Design review of a nanobody against a bacterial EXLDI protein

The target is a bacterial EXLDI protein, or possibly one domain of it, with this sequence: MARKNFYVKETDLELFEKAEKLAGEESLSATIVEAVRQFVARKEAESQGMEEHTLEVGRWSDHDEDTHKVKFIGRLLASGRRYTGQTSDRKDRGQNWEIYQTVKGKFIIWLEEWSAWQGSENKADYAVLDELPGLDETPLGEKIPGNVLEEAGEVLGREVVKWID

The starting design is a 114-residue nanobody (VHH): QVQLQESGGGLVQAGGSLRLSCAASGSTSRIYLGGWYRQAPGKQREFVAISGRRFPDAAGSVKGRFTISRDNAKNTVYLQMNSLEPEDTAVYYCNVNIKGKVYWGQGTQVTVSA

Numbering runs sequentially along each chain and follows no antibody scheme. All structures and binding effects here come from computation, not measurement.

The nanobody sits across the target's strands and neighbouring loops. In CDR1, Arg30 pairs with target Glu56, while Tyr32 and Leu33 rest on target Trp60 and Trp114, respectively. CDR2 forms salt bridges from Arg53, Arg54 and Asp57 to target Glu56, Glu98 and Lys91. CDR3 reaches target Asp62 and Ala116, and framework residues Tyr37, Phe47 and Trp104 cover the target loops around Lys91 and Trp117. Each round mutates the best design so far, called the reference, and is compared with it. All mutations are in the binder.

Round 1. I50F, R54K, A59L and V102Y are made together. In the reference, Ile50 lies against target Trp114, Arg54 forms a salt bridge with target Glu98, Ala59 grazes target Asp89, and Val102 rests on target Ala116. The predicted affinity of this variant trails that of the reference by a wide margin. It cannot be placed reliably on the target, so there are no new contacts to read. Three side chains grow at once and crowding is plausible, but no single mutation can be blamed.

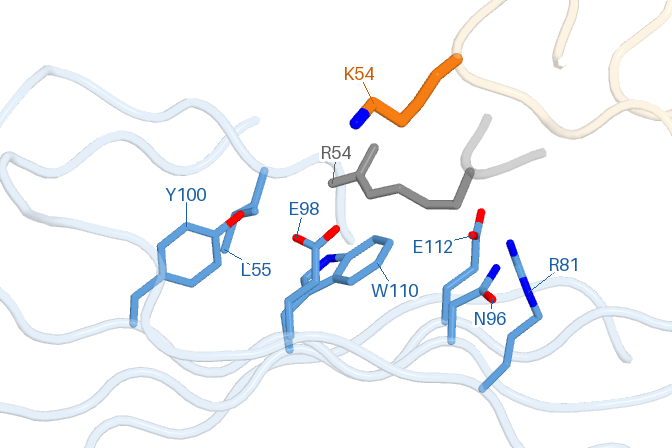
R54K is shown with the variant laid onto the earlier pose, the old side chain gray, the new one orange, and target residues including Asn96, Glu98 and Trp110 blue. Dashes in these pictures mark polar contacts in a single prediction; the text goes by what most predictions agree on, which may be fewer bonds.

Round 2. This round combines S29F, F55W, N97Q and K101T. Ser29 has no stable contact, Phe55 sits against target Arg81 and Trp114, Asn97 brushes target Trp60, Gly119 and Asn122, and Lys101 pairs with target Asp62. For this set, the model expects binding to fall. Phe29 finds no steady partner, and Trp55 keeps target Arg81 but exchanges Trp114 for Asn96. Gln97 hydrogen-bonds to target Asn122 and the Ser115 backbone, while Thr101 holds target Asp62 by a hydrogen bond only. The lost aromatic contact and salt bridge could both matter, though their effects cannot be separated.

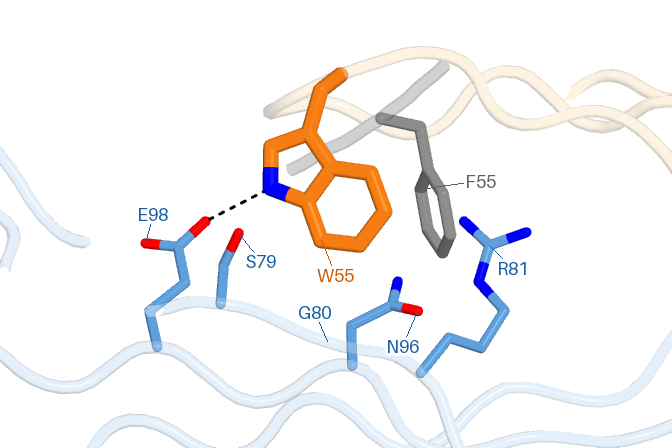
F55W is shown near target Arg81, Asn96 and Glu98, with the old binder laid onto the new pose.

Round 3. R54V changes a residue that lies along target Asn96, Glu98 and Trp110, pairs with Glu98, and makes a backbone hydrogen bond to target Arg81. With R54V, the design is likely a poorer binder than the reference. Val54 reaches only target Asn96, and the neighbouring Phe55 comes off target Trp114. This site appears to need arginine's length and positive charge, and a short hydrophobic side chain supplies neither.

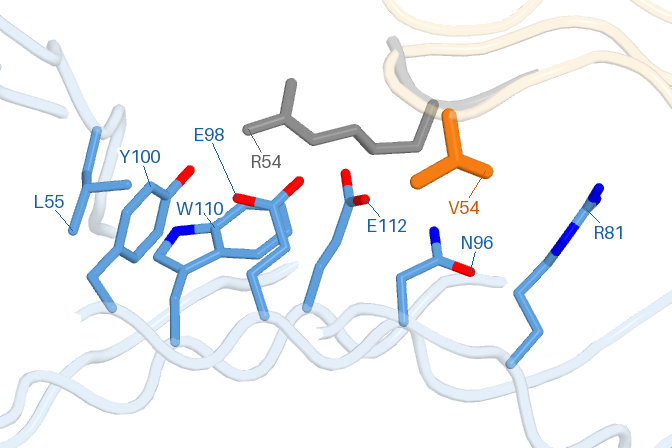
R54V is shown with target Arg81, Asn96, Glu98 and Trp110.

Round 4. D57T replaces the CDR2 aspartate that hydrogen-bonds to target Tyr83 and forms a salt bridge with target Lys91. The computed affinity conferred by D57T falls far short of the reference's. No dependable binding geometry emerges. Threonine can still form hydrogen bonds but has no charge to offer the lysine, which suggests that the carboxylate helps anchor this loop.

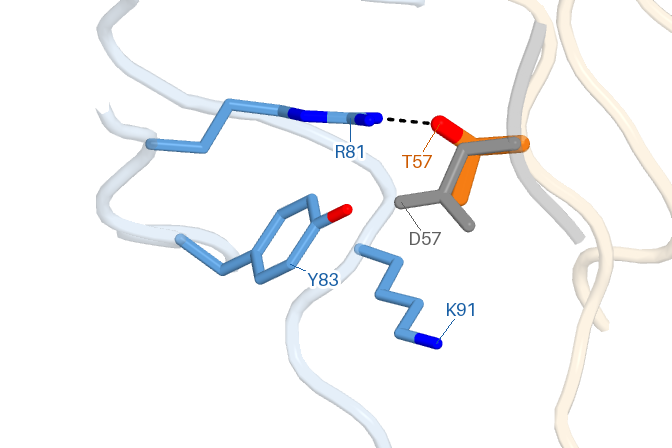
D57T is shown with target Arg81, Tyr83 and Lys91.

Round 5. N97Q is tried alone, lengthening a CDR3 side chain that only lightly meets target Trp60, Gly119 and Asn122. For N97Q, the model expects binding to weaken. Gln97 again hydrogen-bonds to target Asn122 and the Ser115 backbone. Elsewhere, binder Asp57 gives up target Lys91 for Arg81, and binder Phe47 leaves target Thr87. The longer side chain may gain its local bonds by shifting the nanobody away from more valuable ones.

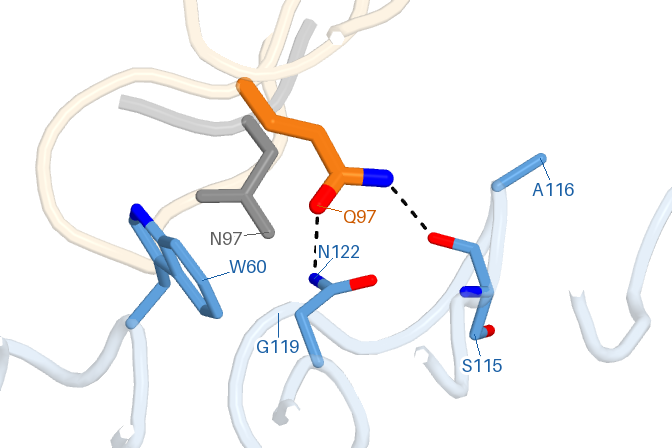
N97Q is shown with target Trp60, Ser115, Gly119 and Asn122.

Round 6. V102L adds one carbon to the CDR3 residue resting on target Ala116. V102L likely makes a far poorer binder than the reference. The model cannot settle on a placement for the complex. Since both residues are hydrophobic, the probable cause is shape, with too little room for a longer side chain against this target loop. The tyrosine in round 1 may have met the same limit.

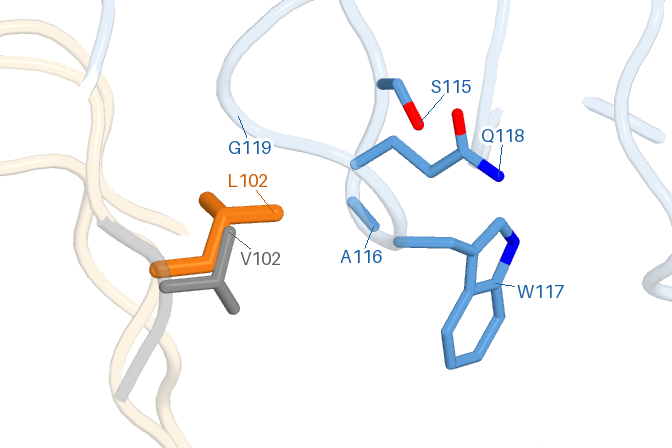
V102L is shown with target Ala116, Trp117 and Gln118.

Round 7. L33V, R53Y, F55L and I98F come as a group. Leu33 and Phe55 both touch target Trp114, Phe55 also meets target Arg81, Arg53 pairs with target Glu56, and Ile98 has no lasting partner. The modelled affinity of this group lies far below that of the reference. Its position on the target is unresolved. Shrinking two residues around target Trp114 while removing a salt bridge could account for this, but the individual contributions are unknown.

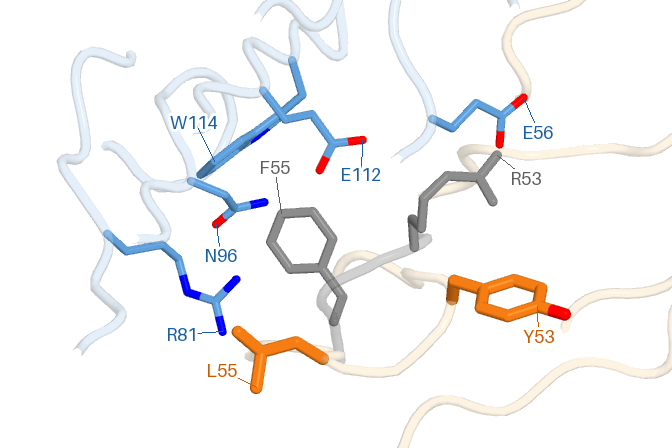
R53Y and F55L are shown near target Glu56, Arg81 and Trp114, with the variant laid onto the earlier pose.

Round 8. The mutations are L33I, F55Q, K99R and V102I. Leu33 and Phe55 contact target Trp114, Lys99 lies against target Asp62 with a hydrogen bond between their backbones, and Val102 meets target Ala116. For these four, the model expects binding to drop sharply. There is no trustworthy complex to inspect. Losing the aromatic ring at binder position 55 and enlarging position 102 are both candidates, the latter consistent with round 6.

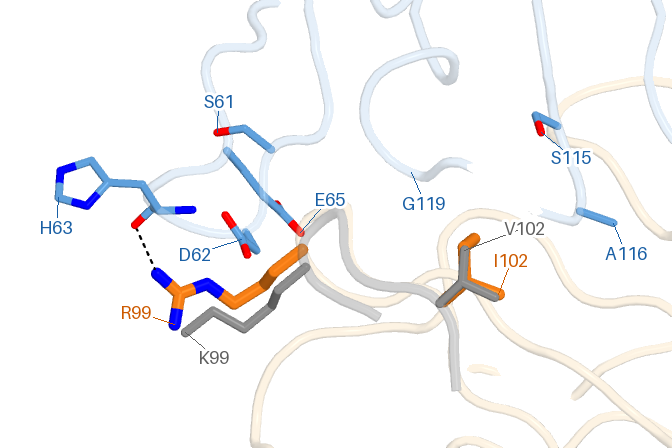
K99R and V102I are shown with target Ser61, Asp62, Ser115 and Ala116.

Round 9. R30D reverses the charge of the CDR1 residue that forms a salt bridge with target Glu56. With R30D, the design is likely a better binder than the reference, and it becomes the new reference. Asp30 itself makes no steady contact. Binder Tyr32 gains target Trp114, Phe47 gains target Asp89, and Phe55 gains target Asn96, while Tyr37 loses target Asp92 and Ala116. The old salt bridge seems dispensable, perhaps because binder Arg53 already serves the same glutamate. The nanobody may seat better without it, although the contacts do not fully explain the gain.

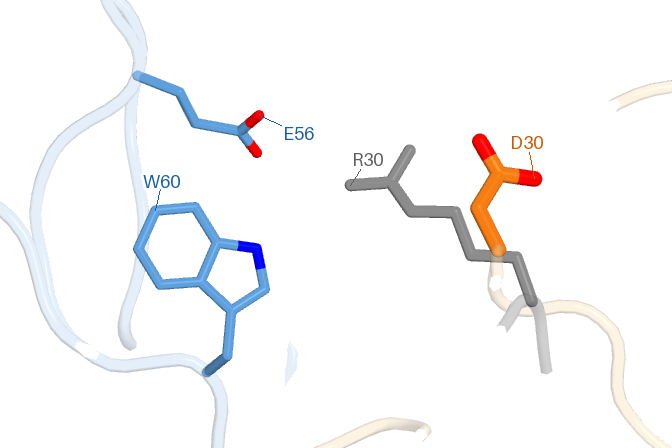
R30D is shown with target Glu56 and Trp60.

Round 10. S29F, A58Y, K99R and K101T are added to the R30D design. Here Ser29 has no regular partner, and Ala58 bonds to target Lys91 through its backbone. Lys99 contacts target Asp62 and pairs with Asp64, while Lys101 only skims Asp62. The predicted affinity of this combination roughly equals that of the reference, which stays in place. Phe29 brushes target Asp64, Tyr58 preserves the backbone bond, and Thr101 remains marginal. Arg99 still lies against target Asp62 but loses the backbone bond and salt bridge. These positions may be tolerant, or small gains and losses may cancel.

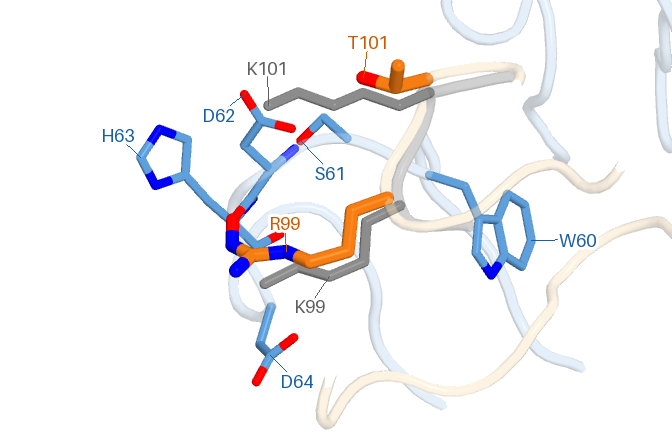
K99R and K101T are shown with target Asp62, His63 and Asp64.

Round 11. Y32Q alters the CDR1 residue that sits against target Trp60, Trp114 and Asn122 and hydrogen-bonds to target Glu112. For Y32Q, the model expects binding to decline. Of those partners, Gln32 keeps only Trp60. Tyrosine probably suits this spot because it offers both a broad ring for the tryptophans and a hydroxyl that reaches the glutamate.

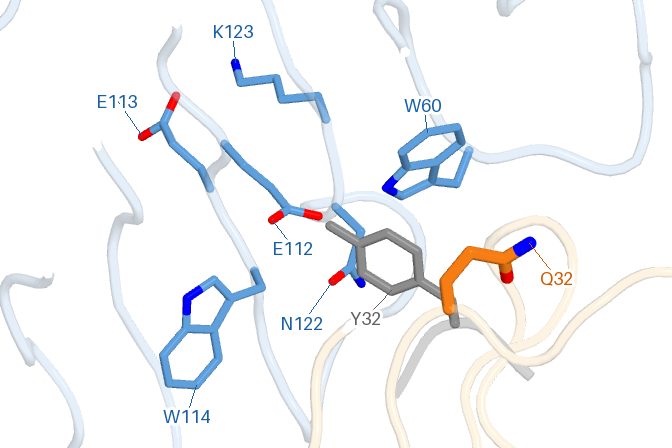
Y32Q is shown with target Trp60, Glu112, Trp114 and Asn122.

Round 12. S29F is tested by itself, at a CDR1 position with no consistent target contact. S29F likely leaves binding on par with the reference, and it is not retained. Phe29 only grazes target Asp64, and the other contacts are unchanged. The ring appears to sit at the rim of the interface, where it has room but little to bury against.

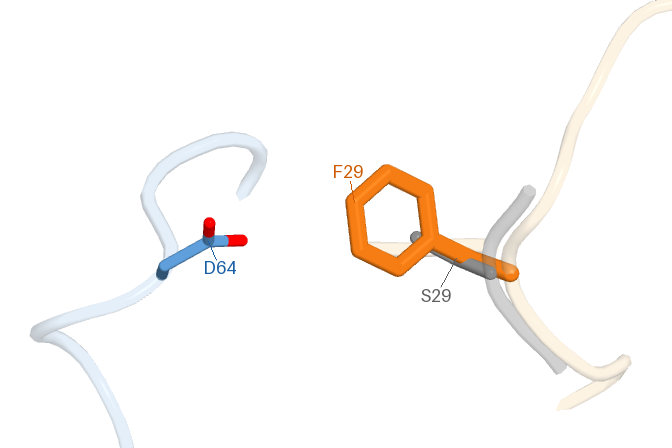
S29F is shown with target Asp64.

Round 13. D57S puts a small hydroxyl side chain in place of the aspartate that engages target Tyr83 and Lys91. The computed affinity conferred by D57S trails the reference's by a large margin. Ser57 keeps a hydrogen bond to target Tyr83 but loses Lys91, and binder Phe47 slips from target Thr87 and Asp89 to Asp92. Together with D57T, this suggests that hydrogen bonding is not enough and that the negative charge is what the site needs.

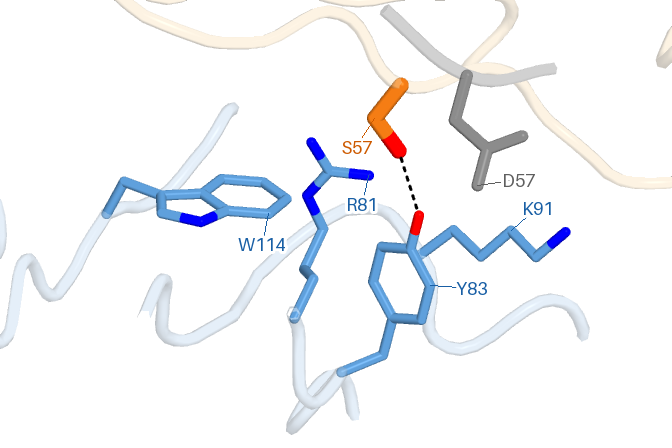
D57S is shown with target Arg81, Tyr83 and Lys91.

Round 14. K99R is made alone, at the CDR3 lysine that contacts target Asp62 and forms a salt bridge with target Asp64. For K99R, the model expects binding to hold, so the reference stands. Arg99 keeps the salt bridge and moves from target Asp62 to His63. This acidic loop seems to accept either long, positive side chain, which makes K99R an unlikely sole cause of the drop in round 8.

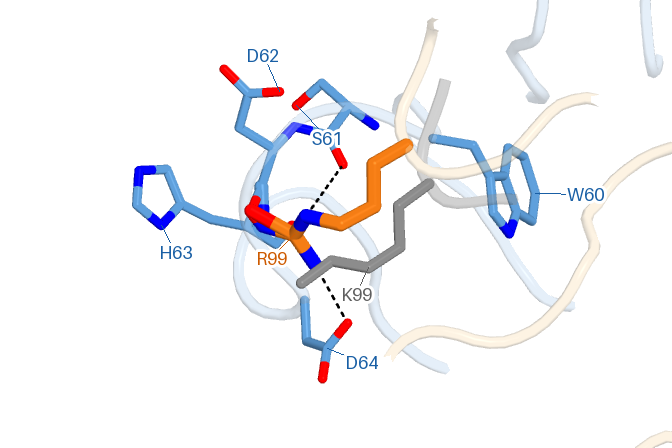
K99R is shown with target Asp62, His63 and Asp64.

Round 15. S29F, P56T, A58Y and G100L enter together. Ser29 lacks a steady partner, Pro56 just reaches target Arg81, and Ala58 and Gly100 make backbone hydrogen bonds to target Lys91 and Trp60, respectively. This variant is likely a better binder than the reference, and all four mutations are kept. Phe29 now rests against target Asp64, while Thr56 and Tyr58 repeat their predecessors' contacts. Leu100 gives up the backbone bond but nestles against target Ser61, Asp62 and Ser120. Binder Asp57 also adds a salt bridge to target Arg81, and Asn97 bonds to the target Ser115 backbone. Filling the space left by glycine is a plausible source of the gain, since S29F was neutral alone and A58Y belonged to a neutral set. However, neither G100L nor P56T is tested in isolation.

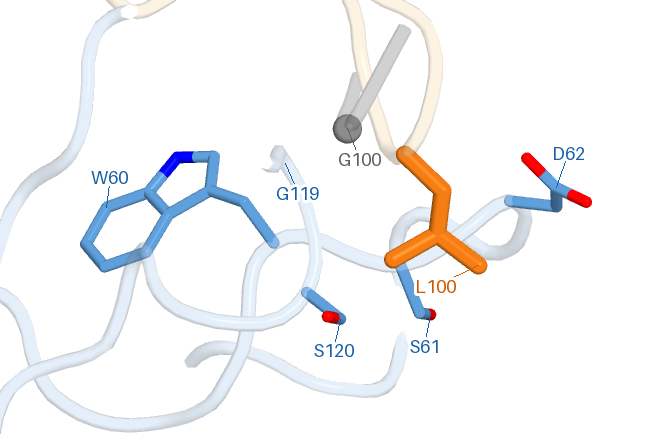
G100L is shown with target Trp60, Ser61, Asp62 and Ser120.

The best design overall carries S29F, R30D, P56T, A58Y and G100L: QVQLQESGGGLVQAGGSLRLSCAASGSTFDIYLGGWYRQAPGKQREFVAISGRRFTDYAGSVKGRFTISRDNAKNTVYLQMNSLEPEDTAVYYCNVNIKLKVYWGQGTQVTVSA

It is predicted to bind far better than the starting design, with moderate confidence in the modelled interface.

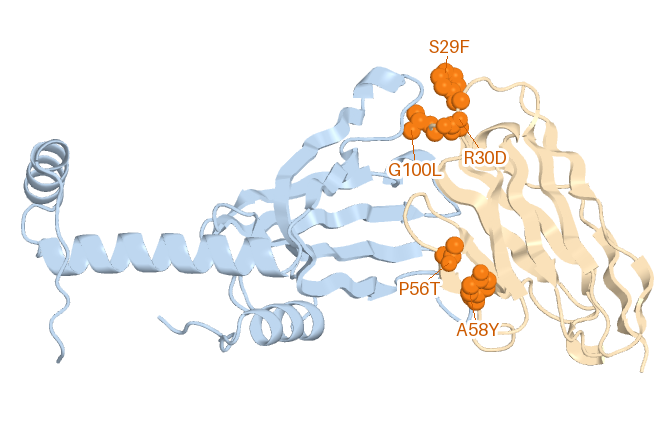
The whole final complex is shown with the target pale blue, the binder pale orange, and side chains that differ from the start as orange spheres.

For this target, the predictions favor a charged CDR2 with compact, well-fitted neighbours. Binder position 57 needs an aspartate facing target Lys91, Tyr83 and Arg81, and position 54 favors an arginine long enough to reach target Glu98 and Trp110. Position 32 favors tyrosine against target Trp60 and Glu112. Position 102 is best left as valine beside the target loop around Trp117, and position 97 as asparagine. Binder Ile50 and Phe55 cover target Trp114 and Arg53 pairs with target Glu56, so they are worth keeping, although the evidence comes only from grouped mutations.

There is more freedom at the edges. Binder position 99 accepts lysine or arginine near target Asp64, position 29 tolerates phenylalanine, and position 30 does better as aspartate than arginine. Leucine at binder position 100 is promising within its tested combination. The predictions argue against neutralizing position 57, cutting position 54 down to valine, removing the ring at 32, or lengthening 97 or 102, even where the change adds local hydrogen bonds.